# Nanobody variants against an Archaeoglobales DUF2551 protein

The nanobody covered a largely helical surface of a DUF2551 domain-containing protein from Archaeoglobales, where hydrophobic side chains lay among acidic and basic ones. All structures and binding effects described here were computed, and none was measured.

Target: MSVKDEGVKGEEVKESADVNPKVTKEIEVRLRKYLDRDKKKVRSALLRILLSGKKYTTDEIYEELKASGVDIKMRGVSAMVGLISARLGIVKMELGNKNRYYLKKEYYDLVRRILEEYMIKAEKNED

Starting nanobody: QVQLQESGGGLVQPGGSLRLSCAASGTISRLGLMGWYRQAPGKERELVASIMSSGSTRYAESVEGRFTISRDNVKNTLYLQMNSLKPEDTAMYYCRDRIFDSWGQGTQVTVSS

Structure prediction before any mutation:
Amino acid sequence: MSVKDEGVKGEEVKESADVNPKVTKEIEVRLRKYLDRDKKKVRSALLRILLSGKKYTTDEIYEELKASGVDIKMRGVSAMVGLISARLGIVKMELGNKNRYYLKKEYYDLVRRILEEYMIKAEKNED
Amino acid sequence: QVQLQESGGGLVQPGGSLRLSCAASGTISRLGLMGWYRQAPGKERELVASIMSSGSTRYAESVEGRFTISRDNVKNTLYLQMNSLKPEDTAMYYCRDRIFDSWGQGTQVTVSS
Repeated sequence: MSVKDEGVKGEEVKESADVNPKVTKEIEVRLRKYLDRDKKKVRSALLRILLSGKKYTTDEIYEELKASGVDIKMRGVSAMVGLISARLGIVKMELGNKNRYYLKKEYYDLVRRILEEYMIKAEKNED
Repeated sequence: QVQLQESGGGLVQPGGSLRLSCAASGTISRLGLMGWYRQAPGKERELVASIMSSGSTRYAESVEGRFTISRDNVKNTLYLQMNSLKPEDTAMYYCRDRIFDSWGQGTQVTVSS
């Protein structure tokens, strides 16, 4: 139930956003600023794609964004993925013929919570 | 990718109750922002109830006090308990995952004597 864990033995409890509160808070601040500047809902759409838990190449992210109705160029996708990886710290990259990107598991709950808040604000008139 | 399947619809008399279920499957580990919507013939689809991952809920005014949205995060299933049903509740009911923008195929609820 609680974190402590357990007290499991030589195994470290998986780091979640809860176990590193200072780092998590910094990421939350950056993520809120990222979404505050979300023109045309492009940034929120990218986060929704990454929340699936799948690993994506930038080509695949581009196709998913187009399928969801986002008007963006491939160069814009590459720039956004690079920014999220370098500045927000919520994405991992897996090396391969084409690199694949995915959301760090420890930030799933944080990203989902904040994204939900922004989606509700954006949809004040949908009810 | 999330796939949604509704069940529990049917024919019921006014004043009756039904419980709708929406089973989520795919790559999701648990449900996020979910909602129930309904569409009567010739009308636009409308929000009936929604629930956030925090557990916070919202209801359309026409169903508040009669309908309850809930979920089971272990089974990844969303529920809509519908009490005191009225003929105007007759509609196709849809489950929606707002994070992944996924819809189920719908389940029919018909309230008539």

Residues were numbered sequentially along each chain, without an antibody numbering scheme. Initially, binder L33 (CDR1) and M52 (CDR2) rested against target E116 and I120, while binder L33 and S53 hydrogen-bonded to E116. CDR3 reached target L51, S52, L115, M119 and E123. Each variant was compared with the working design, the best so far.

## 1. F100V

F100V, in CDR3, left predicted binding about the same. Valine kept the contact with target L51 but lost target S52. Binder D97 gained a salt bridge to target R112, and Q1 and T27 reached S52, while binder L33 lost its backbone hydrogen bond to E116. These changes may have cancelled out, and F100 was retained.

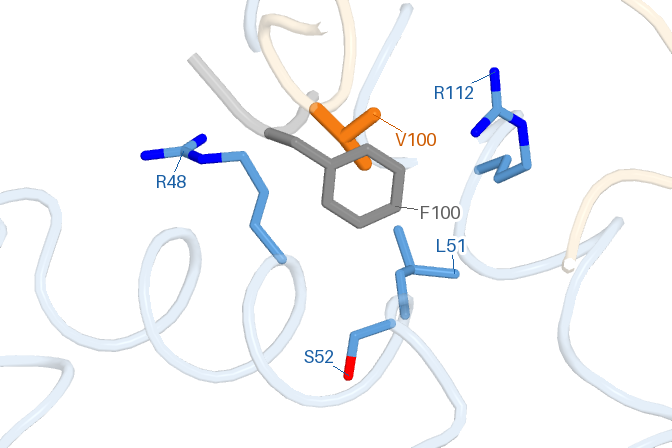
F100V near target L51, S52 and R112, with the old side chain gray, the new one orange and target residues blue. The close-ups each come from a single predicted structure, whose polar contacts are dashed; some don't hold up in repeat predictions, and the text doesn't count them.

## 2. R30Y/S53H

R30Y/S53H was predicted to bind worse. In CDR1, R30 had only grazed target D109 and R112, whereas S53 in CDR2 had hydrogen-bonded to target E116 through backbone and side chain. The variant could not be placed confidently, and neither mutation could be singled out.

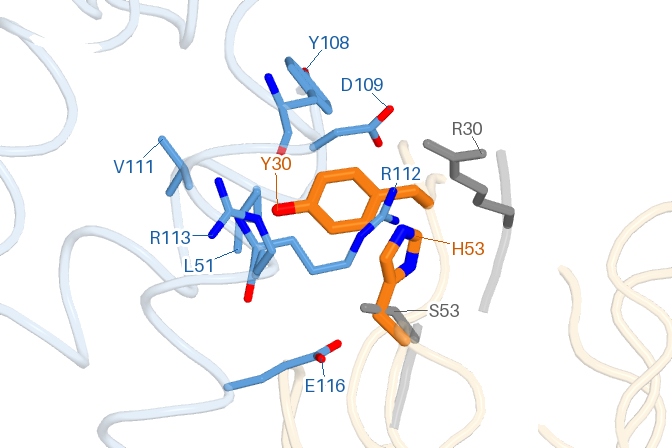
R30Y/S53H laid onto the earlier pose, near target D109, R112 and E116.

## 3. S53K

With S53K, predicted binding worsened, and no reliable pose emerged. Lysine might seem a natural partner for acidic target E116, but the site probably favored serine's short hydroxyl side chain over a long, charged one.

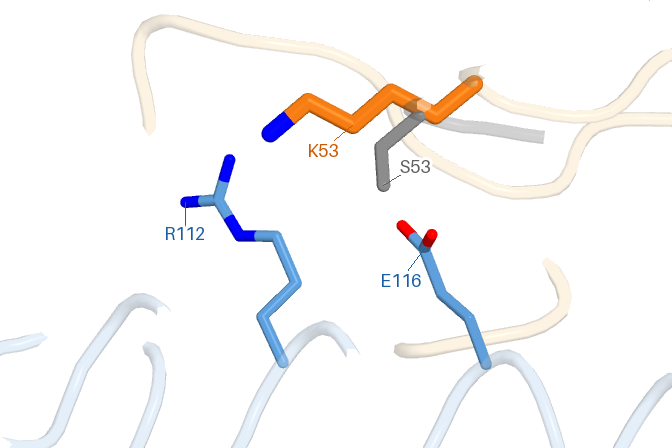
S53K beside target R112 and E116.

## 4. I99D

The CDR3 mutation I99D gave a variant predicted to bind worse. Isoleucine had packed against target L115, and with aspartate the model found no convincing arrangement. Burying a carboxylate against leucine would probably be costly.

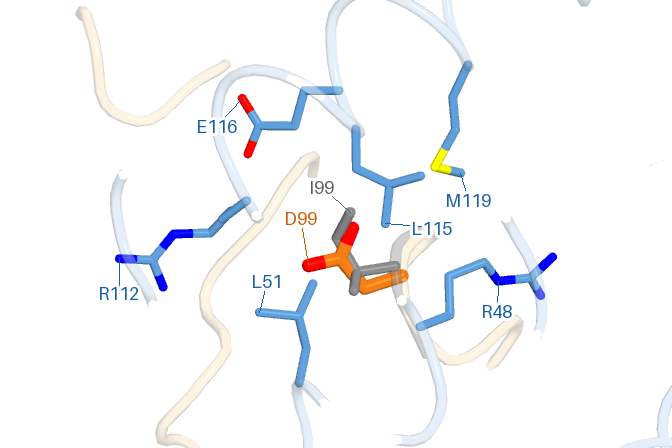
I99D laid onto the earlier pose, near target R112, L115 and M119.

## 5. I28Q/G32Y

I28Q/G32Y, both in CDR1, was predicted to bind better. I28 had made no stable contact, whereas glutamine hydrogen-bonded to the backbone of target L51. G32 had merely brushed target R112 and E116, whereas tyrosine hydrogen-bonded to target D109 and lay against D109, R112 and R113. Either or both could have supplied the gain, and the pair entered the working design.

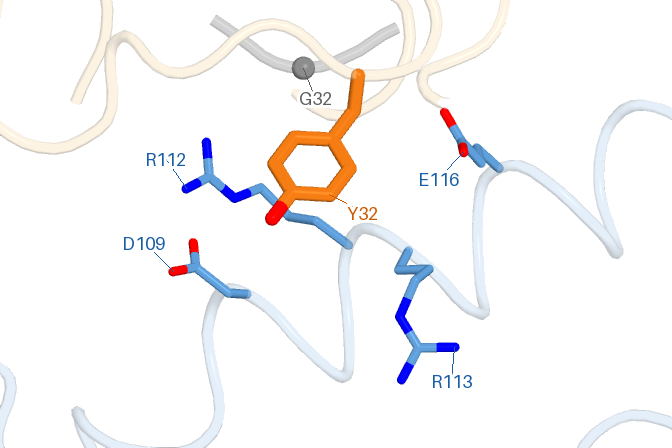
G32Y among target D109, R112, R113 and E116.

## 6. F100L

Predicted binding was far better with F100L, which was carried forward. Leucine packed against target L51 as phenylalanine had, while binder Q28 settled against target R112 and binder D97 formed a salt bridge with it. Leucine may have let its neighbors fit more closely. The bridge alone did not explain the gain, since it had also appeared with F100V.

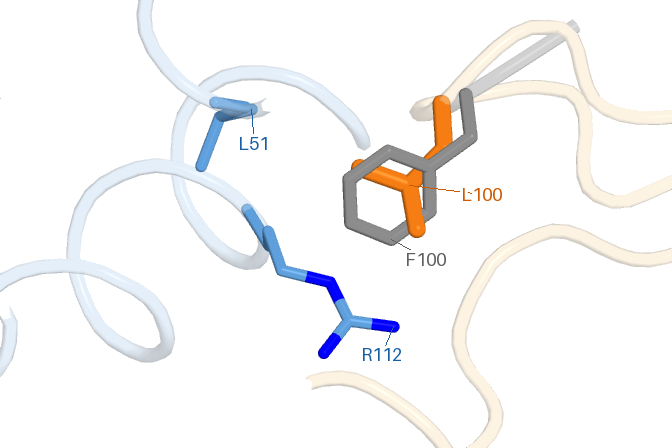
F100L beside target L51 and R112.

## 7. R98Y

R98Y, in CDR3, was predicted to bind far worse. Arginine had formed a salt bridge with target E123, but neutral tyrosine only skimmed target M119. Binder Q1 also left target S52. The lost charge pairing was the likeliest cause.

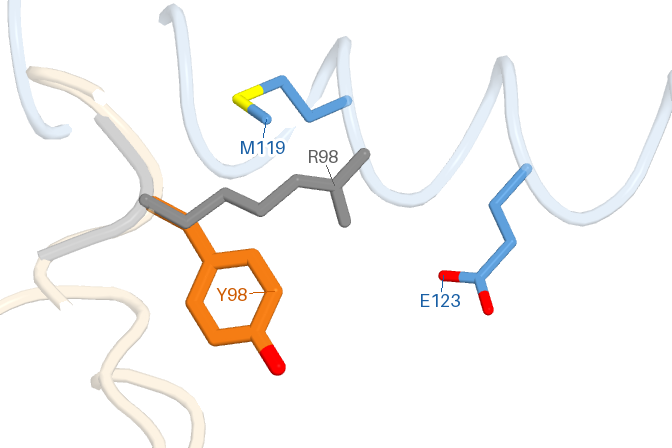
R98Y near target M119 and E123.

## 8. I99L

I99L made predicted binding far worse. Isoleucine had fitted against target R112, L115, E116 and M119. Leucine kept R112 and L115 but exchanged the others for target R48 and L51, and binder Q28 lost its packing on R112. Because these side chains are isomers, shape apparently mattered in addition to hydrophobicity.

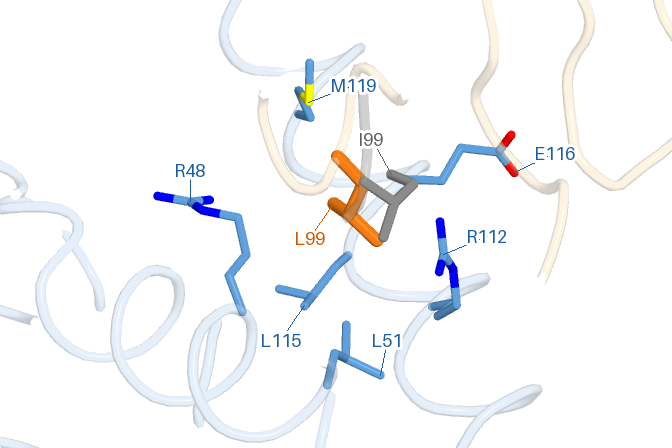
I99L among target R48, L51, R112, L115, E116 and M119.

## 9. R30N/S53K

For R30N/S53K, the prediction was far worse binding, with no trustworthy pose. R30 had by now formed a salt bridge with target D109, which neutral asparagine could not reproduce. S53K had already been unfavorable alone, so the contribution of R30N remained unclear.

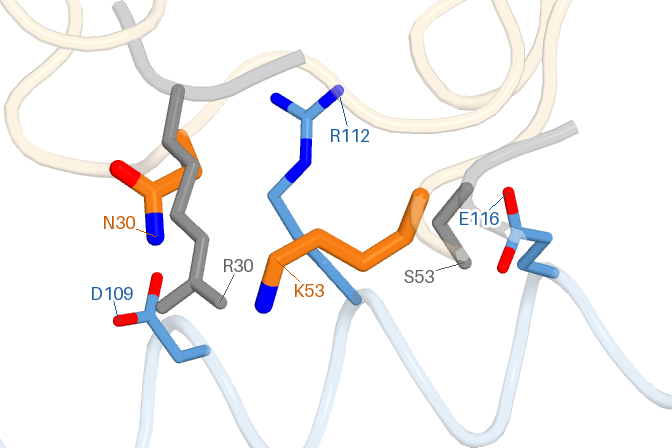
R30N/S53K near target D109, R112 and E116.

## 10. S53L/L100Y

S53L/L100Y was predicted to bind far worse and could not be positioned with confidence. It removed the hydroxyl facing target E116 and put a bulky ring against target L51. Either change could have disturbed the interface.

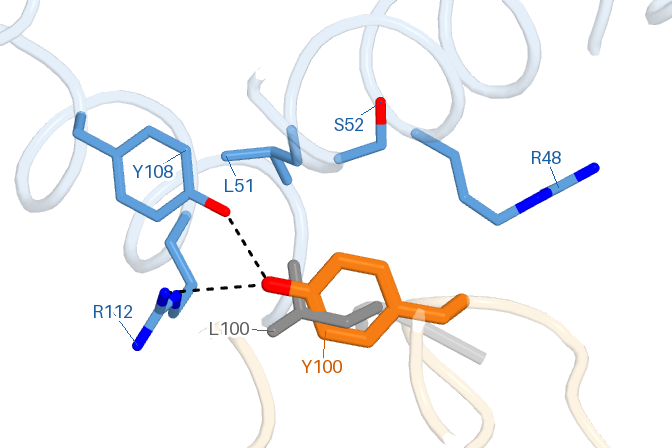
L100Y near target R48, L51, S52 and R112.

## 11. M52A/I99V

M52A/I99V, spanning CDR2 and CDR3, was predicted to bind better. Alanine gave up most of methionine's packing on target E116 and I120. Valine lost target M119 but kept R112, L115 and E116, and its backbone hydrogen-bonded to target R48. Binder Y32 also gained packing on E116. The smaller side chains may have allowed closer seating, although their effects were not separated. Both joined the working design.

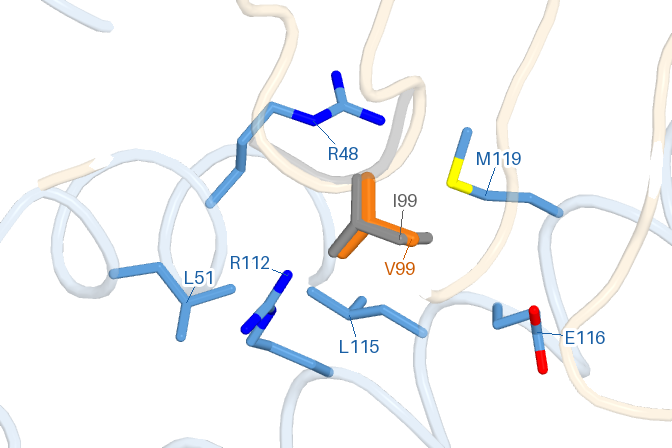
I99V among target R48, R112, L115, E116 and M119.

## 12. L33H/L100Q

Predicted binding became far worse with L33H/L100Q. Histidine kept leucine's packing on target E116, M119 and I120, but a side-chain hydrogen bond to E116 replaced the backbone one. Glutamine retained target L51 and lost R112. Despite new contacts from binder Q1 and R98, binder Q28 lost its hold on L51 and R112, and Y32 lost a hydrogen bond to target D109. Polar groups at these hydrophobic contacts may have unsettled CDR1.

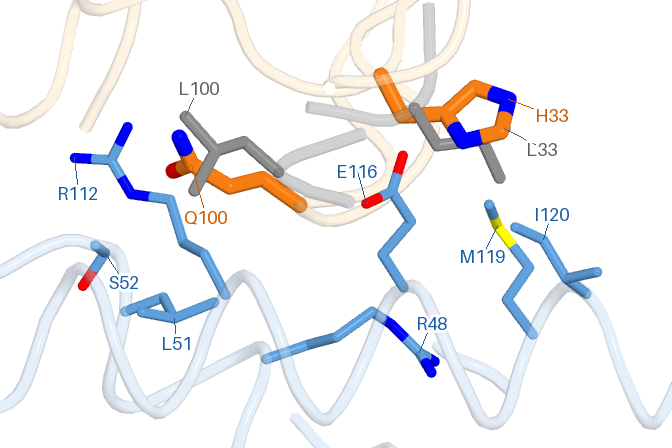
L33H/L100Q near target L51, R112, E116, M119 and I120.

## 13. D97P/L100F

The CDR3 pair D97P/L100F was predicted to bind far worse, and its placement was uncertain. Proline removed the carboxylate paired with target R112 and may have constrained the loop. Phenylalanine reversed an earlier favorable mutation beside target L51, so both changes were plausible causes.

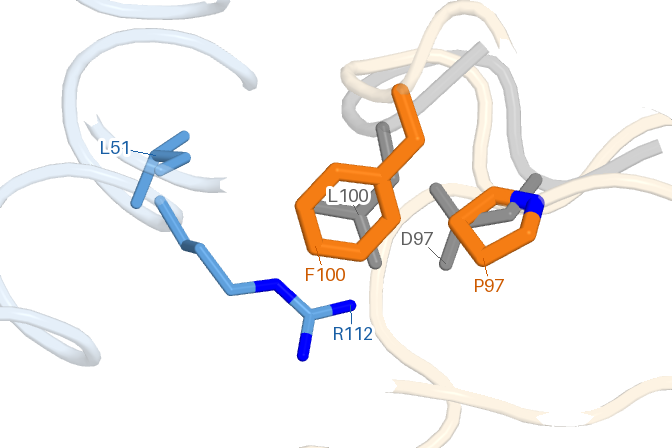
D97P/L100F near target L51 and R112.

## 14. Y32N

Y32N alone gave far worse predicted binding. Tyrosine had hydrogen-bonded to the backbone and side chain of target D109 and spanned R112, R113 and E116. Asparagine scarcely reached R112 and E116. Binder Q28 and R30 lost their backbone hydrogen bonds to R112, and R30 came close to that like charge. The ring therefore appeared to support the surrounding loop as well.

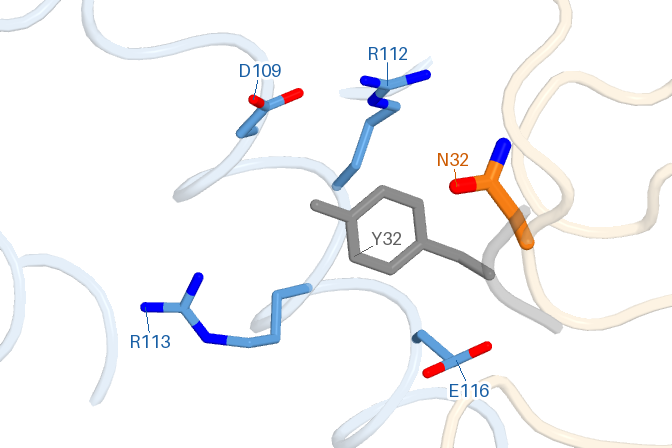
Y32N near target D109, R112, R113 and E116.

## 15. L33F/V99P

L33F/V99P was predicted to bind far worse. Phenylalanine preserved the packing at position 33 but not the backbone hydrogen bond to target E116. Proline lost valine's bond to target R48 and made only glancing contacts, while packing by binder Q28 and Y32 also diminished. Both mutations may have displaced the backbone.

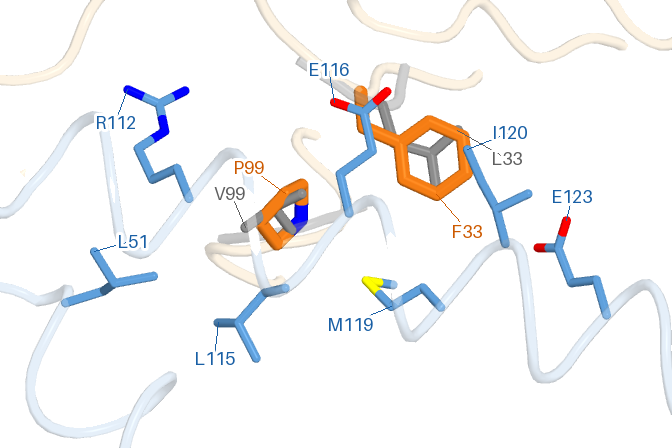
L33F/V99P near target R112, L115, E116, M119 and I120.

## 16. R58D/D97G

With R58D/D97G, the nanobody was predicted to bind far worse and had no dependable pose. In CDR2, R58 had formed salt bridges with target E123 and D127, which would be expected to repel aspartate. Glycine also removed the charge paired with target R112, so the two effects could not be distinguished.

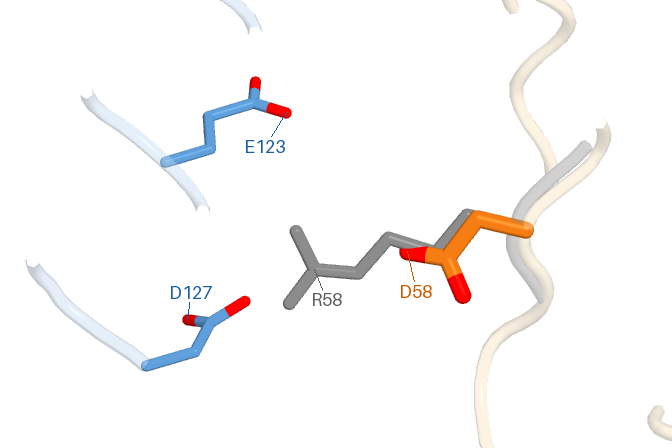
R58D laid onto the earlier pose, beside target E123 and D127.

## 17. R30T/Y32G

R30T/Y32G led to far worse predicted binding. Threonine kept the backbone hydrogen bond to target R112 but lost the salt bridge to D109, and glycine gave up tyrosine's hydrogen bonds and packing. Binder Q28 and V99 also lost packing on R112. Given the Y32N result, removing the ring may have been sufficient.

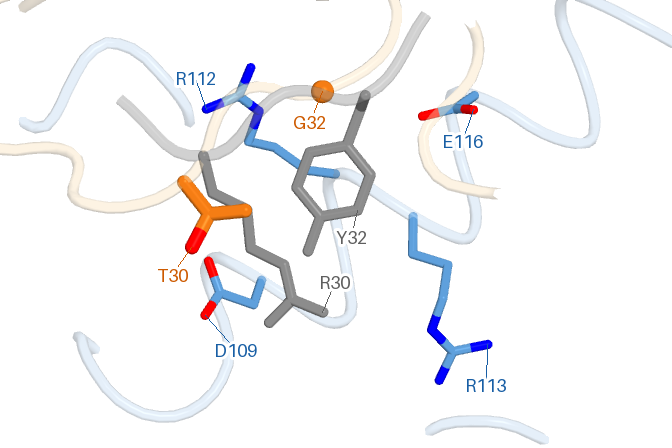
R30T/Y32G near target D109, R112, R113 and E116.

## 18. S53W/D97S

S53W/D97S was predicted to bind far worse. Tryptophan reached target V8 and kept the backbone hydrogen bond to E116, but lost the side-chain bond. Serine at 97 made no lasting contact in place of the salt bridge to target R112, and binder V99 lost its bond to target R48. The new packing apparently did not offset these polar losses.

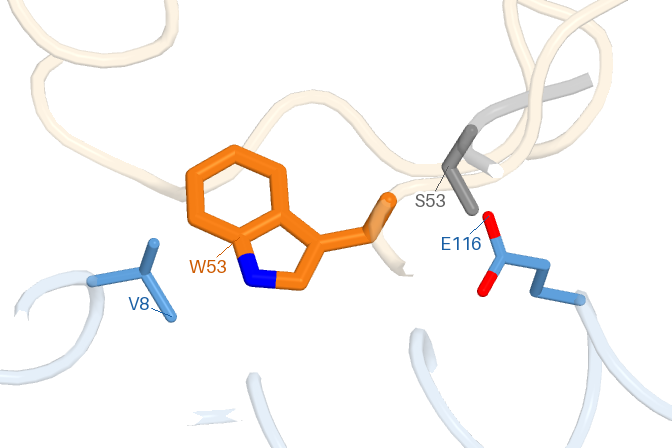
S53W with target V8 and E116.

## The resulting design and the target's preferences

The best design, reached in variant 11, carried I28Q/G32Y/M52A/I99V/F100L. It had a confidently modelled interface and was predicted to bind far better than the starting nanobody.

Final nanobody: QVQLQESGGGLVQPGGSLRLSCAASGTQSRLYLMGWYRQAPGKERELVASIASSGSTRYAESVEGRFTISRDNVKNTLYLQMNSLKPEDTAMYYCRDRVLDSWGQGTQVTVSS

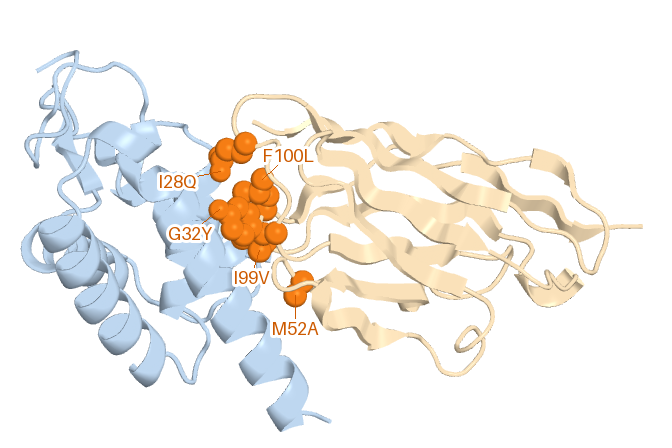
The final complex, with the target pale blue, the binder pale orange and side chains that differ from the start as orange spheres.

The predictions favored a binder built around target R112 and E116. Binder position 32 favored tyrosine, long enough to bond to target D109 while packing along the helix. Position 53 favored a small hydroxyl side chain facing E116, and every variant replacing it fared worse. Glutamine at 28 offered a hydrogen bond to the backbone of target L51, although it was never tested alone.

The hydrophobic contacts favored specific aliphatic shapes: leucine at binder position 100 against target L51, and beta-branched valine or isoleucine at 99 against target L115. Leucine at 33 covered target M119 and I120, while alanine sufficed at 52 alongside V99.

Complementary charges surrounded these contacts, pairing binder R98 with target E123, binder R58 with target E123 and D127, binder D97 with target R112, and binder R30 with target D109. Of these, only R98 was changed alone. Overall, the predictions argued against removing these charges, enlarging residue 53, shrinking residue 32, or placing aspartate or leucine at 99. With less certainty, they also disfavored proline in CDR3 and polar or aromatic side chains at 33 and 100.